# Fitting a nanobody to a Hymenobacter putative restriction endonuclease

The site on this target, a putative restriction endonuclease domain-containing protein from Hymenobacter, posed a mixed chemical problem. Its loops and short strands presented prolines, cysteines and leucines among charged side chains and exposed backbone. Covering nonpolar surface is generally favorable, but a polar group stripped of water needs a new hydrogen-bond partner, and here both kinds of surface lay close together. All the structures and binding effects described here were computed rather than measured.

Target sequence, possibly one domain of the protein: MGQSVFQTEPTASISPAEYLRLEREAEQKHEYFDGEIRAMAGAGYVHNLICANLTGELYSQLRGKSCTVVGSDQRLQILSGSAYVYPDLTVVCGPPAFNEEKTFDTLLNPTLLVEVLSPSTANNDRGEKFMFYRQIPSLQQYLILASQSIHAELYTRDELGRWVLTETRDLSAVLDLSSIGCQVPLTEVYAGVGL

Starting nanobody: EVQLVESGGGLVQPGGSLRLSCAASDYLSSLRYVGWYRQAPGKGREFVAAIYYNGDTLYADSVKGRFTISRDNSKNTVYLQMNSLRAEDTAVYYCAAISLSNPNDAYWGQGTQVTVSS

The predicted pose of the binder on its target:
Amino acid sequence: MGQSVFQTEPTASISPAEYLRLEREAEQKHEYFDGEIRAMAGAGYVHNLICANLTGELYSQLRGKSCTVVGSDQRLQILSGSAYVYPDLTVVCGPPAFNEEKTFDTLLNPTLLVEVLSPSTANNDRGEKFMFYRQIPSLQQYLILASQSIHAELYTRDELGRWVLTETRDLSAVLDLSSIGCQVPLTEVYAGVGL
Amino acid sequence: EVQLVESGGGLVQPGGSLRLSCAASDYLSSLRYVGWYRQAPGKGREFVAAIYYNGDTLYADSVKGRFTISRDNSKNTVYLQMNSLRAEDTAVYYCAAISLSNPNDAYWGQGTQVTVSS
Repeated sequence: MGQSVFQTEPTASISPAEYLRLEREAEQKHEYFDGEIRAMAGAGYVHNLICANLTGELYSQLRGKSCTVVGSDQRLQILSGSAYVYPDLTVVCGPPAFNEEKTFDTLLNPTLLVEVLSPSTANNDRGEKFMFYRQIPSLQQYLILASQSIHAELYTRDELGRWVLTETRDLSAVLDLSSIGCQVPLTEVYAGVGL
Repeated sequence: EVQLVESGGGLVQPGGSLRLSCAASDYLSSLRYVGWYRQAPGKGREFVAAIYYNGDTLYADSVKGRFTISRDNSKNTVYLQMNSLRAEDTAVYYCAAISLSNPNDAYWGQGTQVTVSS
């Protein structure tokens, strides 16, 4: 069987509009960064369990309140840097802002973003993605959770616009998700994970 | 409790301009943002524009380049300058805000009617 021809195709910068048109028809999700499309890998069971545990805990704490948690199929548009991403979890406080009301497909105003690391994404989630996330006007906290160990990194935007890191490897710790009014024990996040 | 009061709506011809105001009963610095949403008859409420306490702004694509959000912190008021108005901009315009210190305190104004009609 022949080799893939992908490596012989010229690489061309894709406009945001072309990305969205292609992405709405695509069978798998792709992220977009400054003209570059990147396919997203599927997630393993442990990654998905951590996402499910956190979603359930946040849903329980946020019932009847003005913040809403949504999963990884919610696309975000990041104004500076022209990026489109699918974070593992997104929380919006107050009314959501969408690029187009009829589609509800592209969110503009997350309050909290969560990424659950895989070995292949760890450096990107701490580096390049966070550089784009810091440019989101609404974003107050960014939570990074390890899937291979007990480890949480929580970045919080302070009153001076600085991003302050708080981290822990202690399962008995409680995450202070103050931007959404939630206190989340790591025991709930890692429940059933076997770490 | 923050009260938000909109004003400046009215009847305008296509291509015309209006400026909406949203007056807050508390300092704008106590709010994470003030945003404008609109609702046409029989449709859902849709986002228009927002300004955050640090001055950053967001716009819906449908209004970008035509509408400008701004604020005057000394008057605790946020403005929406609407230019090049179209029939599709006809709606009740609401301002909304979230408390900086308590994300569960969301506030809405009562709305102001904008009608674009020849």

Numbering is sequential along each chain and follows no antibody scheme. In the starting model, the nanobody used its framework as well as its three binding loops, the CDRs. Framework residues Y37 and W108 lay against target P95, F47 covered target A97 and L108, and D61 hydrogen-bonded to target N99. CDR1 reached target S179, CDR2 sat over target P137, and CDR3 ran past target K65, S66 and C93. Each mutant was made from and compared with the working design, meaning the best one so far.

1. The swaps R32H, Y53K and D56I together made predicted binding much weaker. Binder R32 had rested against target S179 and hydrogen-bonded to its backbone, whereas the shorter histidine found no lasting contact. Binder K53 replaced a hydrogen bond to the backbone of target E159 with a salt bridge to that residue, and I56 touched target P137 as the aspartate had. Losing the arginine's reach was a plausible cause, although the swaps were not tested separately.

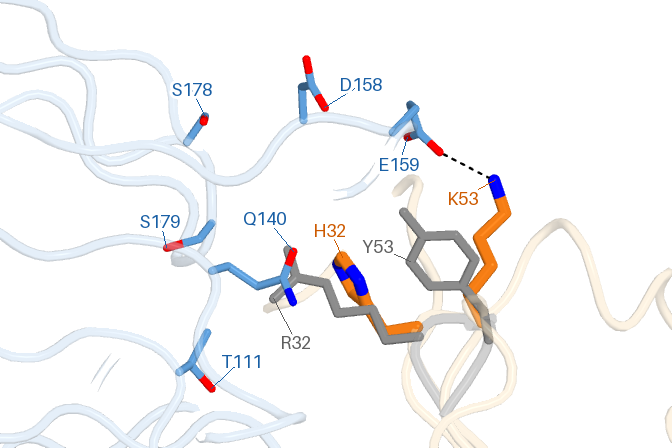
R32H and Y53K near target Q140, E159 and S179, with old side chains in gray, new ones in orange and target residues in blue. These views use one predicted model apiece and draw its polar contacts as dashes; the text goes by what most predictions agree on, which may be fewer bonds.

2. Pairing R32S with D56I gave a mutant that ranked far lower than the start. Serine also lost the hold on target S179, while binder I56 again stayed on target P137. Binder Y53 was intact this time, so a large loss did not require changing it. The missing arginine contact remained the likelier explanation, but both mutants also shared D56I.

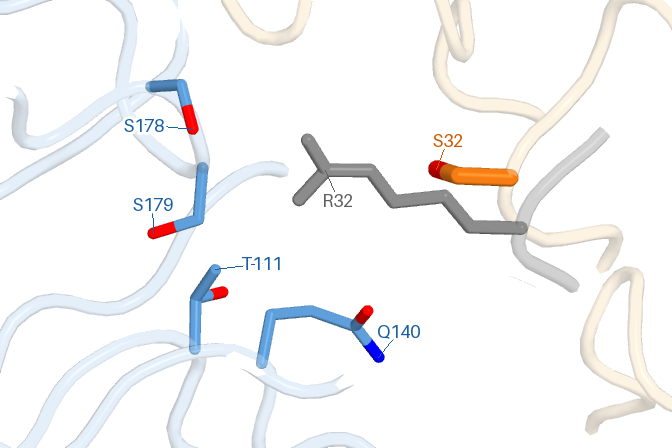
R32S beside target T111, Q140, S178 and S179.

3. L58Y with Y59D was predicted to diminish binding sharply. In CDR2, L58 had spanned the nonpolar side chains of target L108 and P137, while Y59 only grazed target L108. The mutant could not be placed reliably on the target, so its contacts were unknown. Tyrosine may have been too bulky for the leucine's place, or the new aspartate may have unsettled this part of the binder.

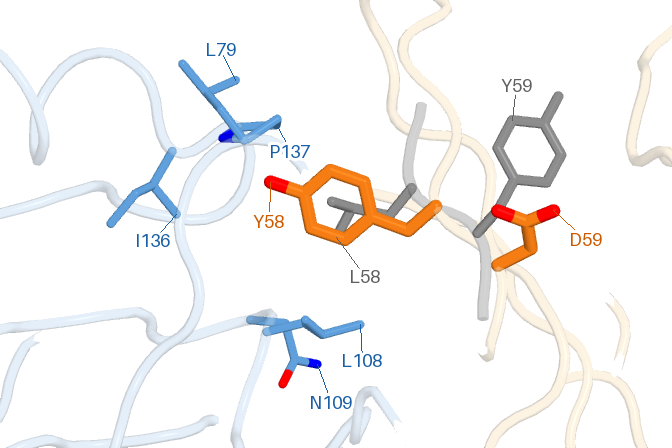
L58Y and Y59D with target L108, N109 and P137.

4. The predicted effect of L58F plus A106K was strongly negative. Binder A106, in CDR3, had only brushed target S66, and once more no trustworthy complex emerged. Phenylalanine kept position 58 hydrophobic, which suggested a problem of shape against target L108 and P137. A long, charged lysine in place of a small alanine could also have been responsible.

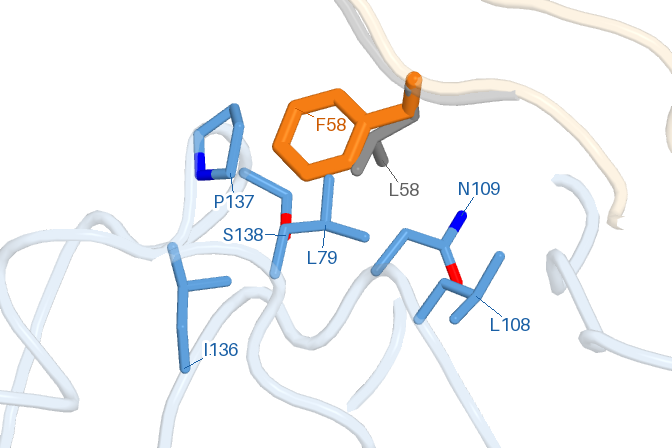
L58F laid onto the earlier design's pose, near target L108, N109 and P137.

5. With N104L alone, predicted binding was weaker. Binder N104 had leaned on target K65. Leucine kept that contact, added target C67 and formed backbone hydrogen bonds with target S66, so the contacts did not explain the loss. One possibility was that a purely nonpolar side chain sat poorly among the nearby polar backbone groups.

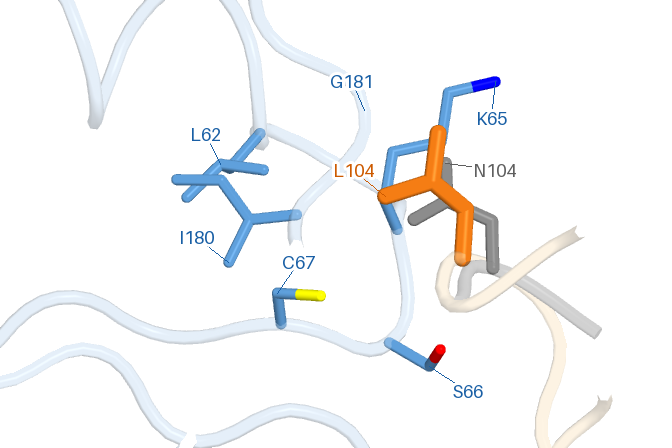
N104L among target K65, S66, C67, I180 and G181.

6. The single swap L58V ranked lower, leaving the start as the working design. Valine still touched target L108 and P137, but it is shorter than leucine and branches closer to the backbone, so it probably filled the space less well. Together with the aromatic mutants, this suggested that the patch selected for shape as well as hydrophobicity.

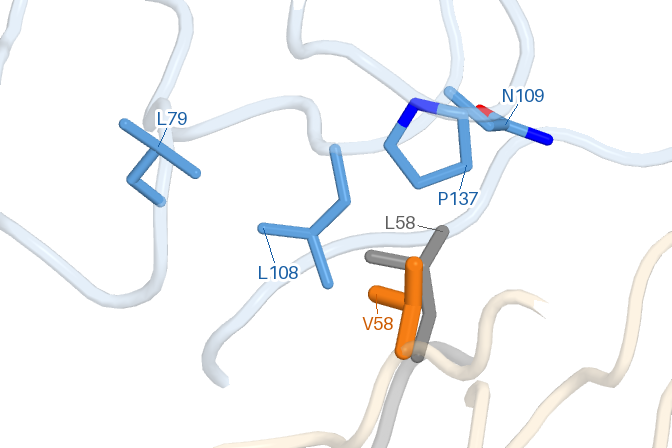
L58V facing target L79, L108, N109 and P137.

7. Y33S combined with N104Q was predicted to boost binding, and both swaps entered the working design. Binder S33 gave up the tyrosine's faint contacts with target C93, G94 and P95. Binder Q104 lay against target K65, C67 and G181, paired its backbone with that of target S66, and hydrogen-bonded to the backbone of target I180 and G181. Glutamine's extra methylene apparently carried the amide to partners that asparagine had not reached and that leucine's side chain could not bond with. Y33S may nevertheless have shared in the gain.

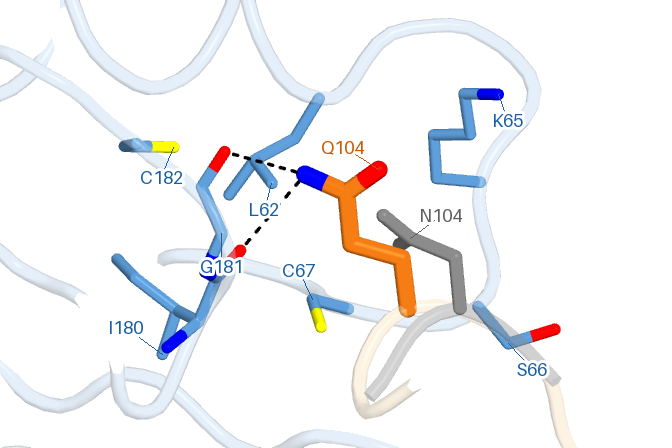
N104Q with target K65, S66, C67, I180 and G181.

8. Predicted binding was stronger with D56S, which was carried forward. Serine touched target P137 more lightly than aspartate had, so added packing was not the explanation. Removing a charge from beside a nonpolar proline ring may have lowered the cost of shedding water. Elsewhere, a close approach between the like charges of binder E46 and target E101 disappeared, which could also have helped.

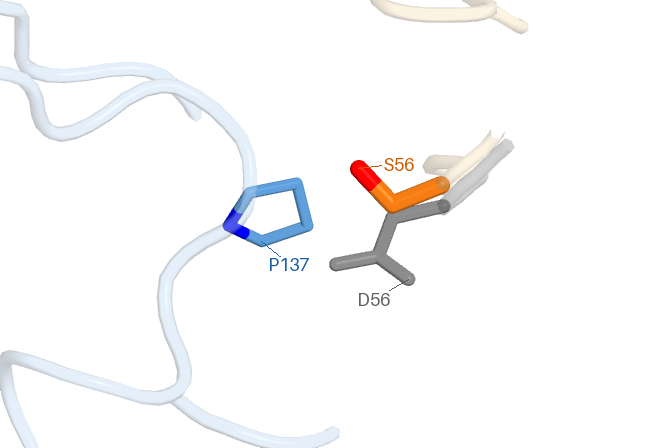
D56S next to target P137.

9. A mutant carrying R32L, L58I and Q104N ranked far lower than the new working design. Binder L32 lost the hydrogen bond to target S179 and only skimmed target S138 and Q140. Binder I58 kept target L108 and P137 but lost N109, which leucine had reached in the working design. Binder N104 still bonded to the backbone of target I180, but no longer to G181. Three regions thinned at once, so the loss could not be assigned to one.

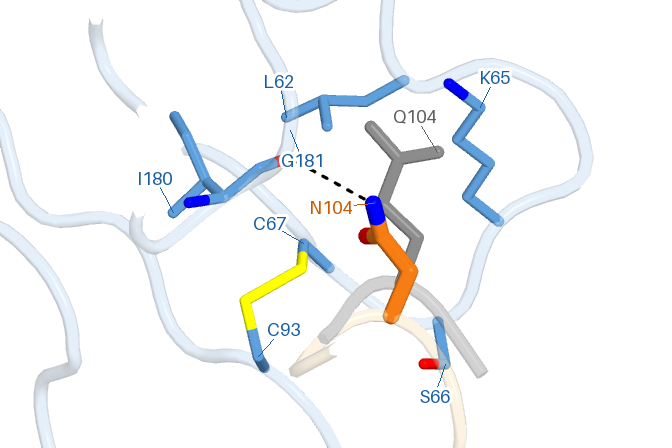
Q104N near target L62, K65, C67, I180 and G181.

10. D105S left predicted binding about the same and was not kept. Both aspartate and serine made only glancing contact with target S66. Although it adjoined the closely engaged binder Q104, this side chain seemed to contribute little, and removing its charge brought no evident benefit.

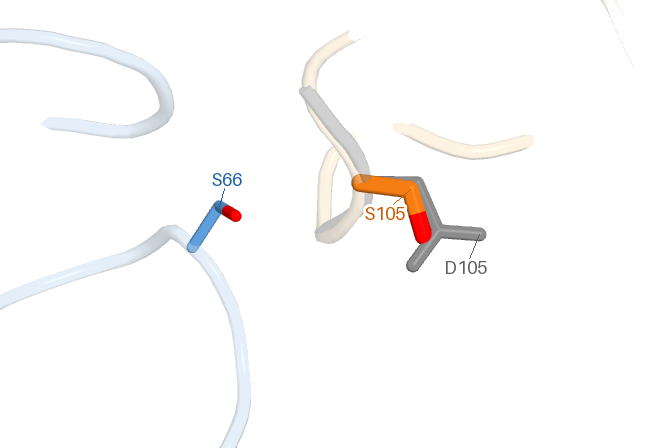
D105S beside target S66.

11. The predicted effect of Y53N was roughly neutral, and the working design kept its tyrosine. Binder Y53 had hydrogen-bonded to target E159 at the start but by now scarcely touched it. Asparagine made no persistent contact, while the backbone of binder A106 gained a hydrogen bond to target S66. There was apparently little left to lose at position 53.

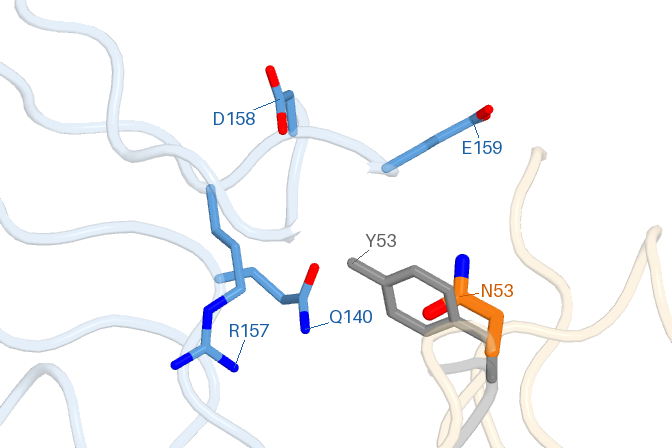
Y53N with target Q140, R157, D158 and E159.

12. Together, S33Y, L58I and Q104G were predicted to diminish binding greatly. Binder Y33 recovered its marginal contacts with target C93 through P95, and I58 held only target P137. Binder G104 still made backbone hydrogen bonds with target S66, but it had no side chain to cover target L62, K65 and C67 or to bond with I180 and G181. Backbone pairing was evidently not enough to offset the combined changes.

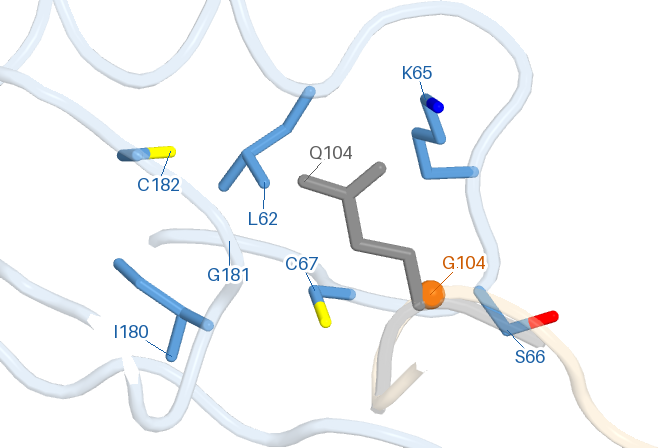
Q104G among target L62, K65, S66, C67, I180 and G181.

13. Predicted binding became much weaker with L58F, I98P and A106K. Binder I98 had rested on target G94, but the mutant gave no dependable arrangement to compare. Proline restricts the backbone and removes its amide hydrogen, so it could have distorted CDR3. The other two swaps had already fared badly together in mutant 4, however, so little could be concluded about proline itself.

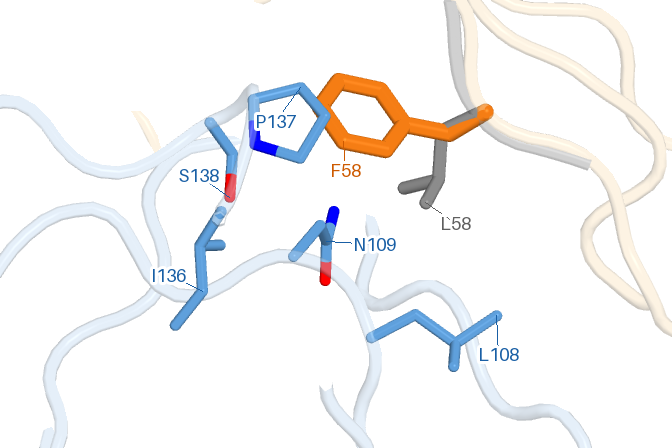
L58F overlaid on the earlier design's pose, with target L108, N109 and P137.

14. Y52T and Q104L had a large negative predicted effect. Binder Y52 had covered target P137 and S138, and Q104 had tied CDR3 to the backbone of target I180 and G181. The mutant's position on the target was uncertain, leaving only chemical inference: threonine offers much less surface than an aromatic ring, and leucine cannot supply an amide's hydrogen bonds.

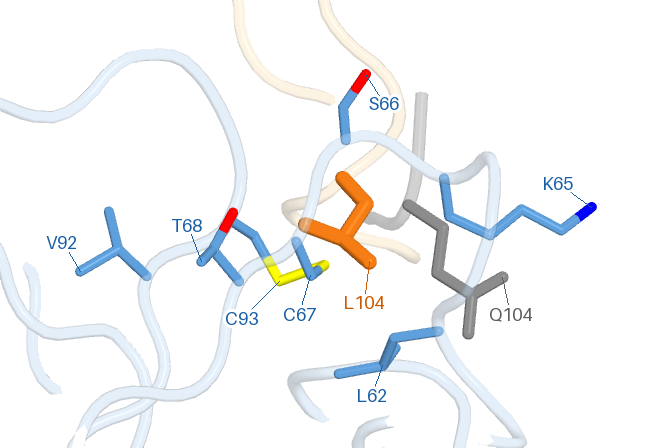
Q104L placed on the earlier design's pose, near target L62, K65, S66 and C67.

15. The combination of S56N and I98K ranked far lower. Binder S56 had lain at the edge of target P137 and I98 against target G94, and no convincing complex was obtained after the swaps. Pressing a lysine's charge against an uncharged stretch of target seemed the more costly change, though an effect of the asparagine could not be excluded.

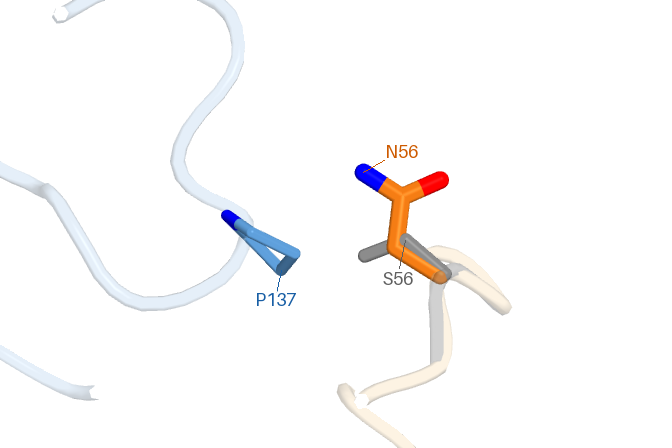
S56N superimposed on the earlier design's pose, beside target P137.

16. The combination of S33F, I98V and L100R ranked higher and became the working design. Binder F33 lightly touched target C93 and P95, where serine had made no steady contact. Binder V98 only brushed target C93 and G94, and R100 just reached target E159, whereas leucine had stayed clear of the target. These faint contacts did not clearly explain the gain. The larger ring and smaller valine may have complemented each other over target C93, or the arginine may have been attracted to the glutamate.

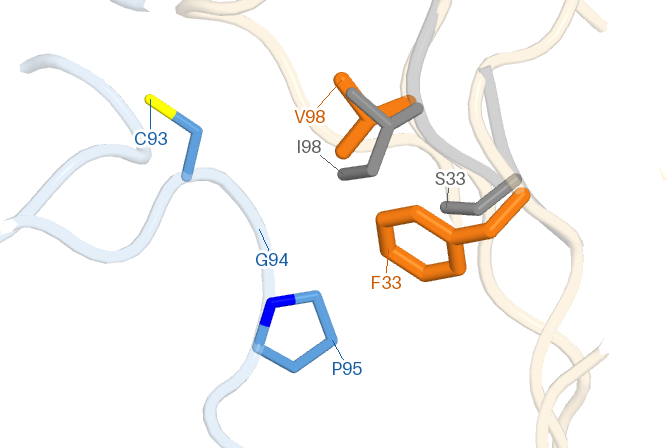
I98V and S33F over target C93, G94 and P95.

17. R32Y with V98W made predicted binding far weaker, and neither swap was kept. Binder Y32 stayed against target Q140 but hydrogen-bonded to the backbone of target S138 instead of S179. Binder W98 bonded to target S66 and covered C67, C93 and G94, and binder Y53 gained contacts with target Q140. Across the interface, however, binder D61 lost its packing and hydrogen bonds with target N99. The large rings may have shifted the nanobody, gaining local contacts at the framework's expense.

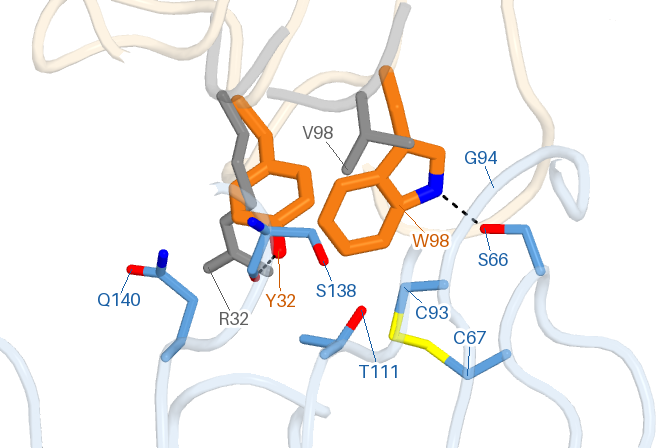
R32Y and V98W with target S66, C67, C93, G94, S138 and Q140.

The best design overall was mutant 16, which ranked far higher than the start and had a confidently predicted interface. Its net swaps were Y33F, D56S, I98V, L100R and N104Q.

Final sequence: EVQLVESGGGLVQPGGSLRLSCAASDYLSSLRFVGWYRQAPGKGREFVAAIYYNGSTLYADSVKGRFTISRDNSKNTVYLQMNSLRAEDTAVYYCAAVSRSNPQDAYWGQGTQVTVSS

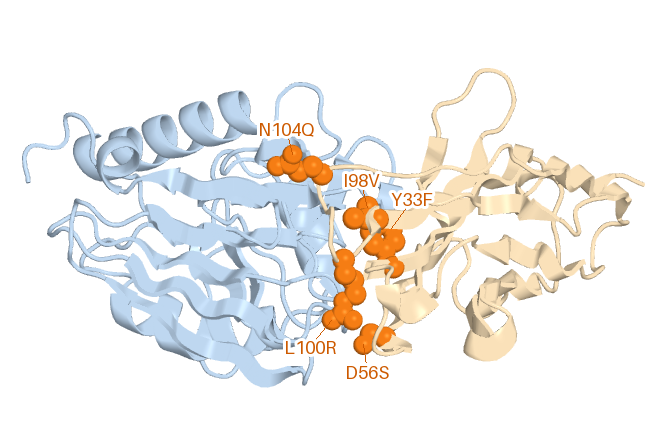
The whole final complex, with the target in pale blue, the binder in pale orange and side chains that differ from the start as orange spheres.

Taken together, the predictions favored a binder that met this target's exposed backbone with long polar side chains and its nonpolar patches with closely fitted ones. Glutamine at binder position 104 reached the backbone of target I180 and G181, and arginine at 32 reached that of target S179, although the evidence for both came mostly from combined swaps. Leucine at 58 suited target L108, N109 and P137, with the binder's aromatic Y52 and a small, neutral serine at 56 also meeting that proline. In the framework, Y37 and W108 held target P95, F47 covered target A97 and L108, and D61 bonded to target N99, but none of these was varied.

The predictions also favored a modest aliphatic residue at binder position 98, accepted F33 and R100 alongside valine there, and were indifferent to the single swaps at 53 and 105. They disfavored mutants that replaced R32, changed the size or branching of L58, removed the amide at 104, or carried lysine at 106 or proline, lysine or tryptophan at 98.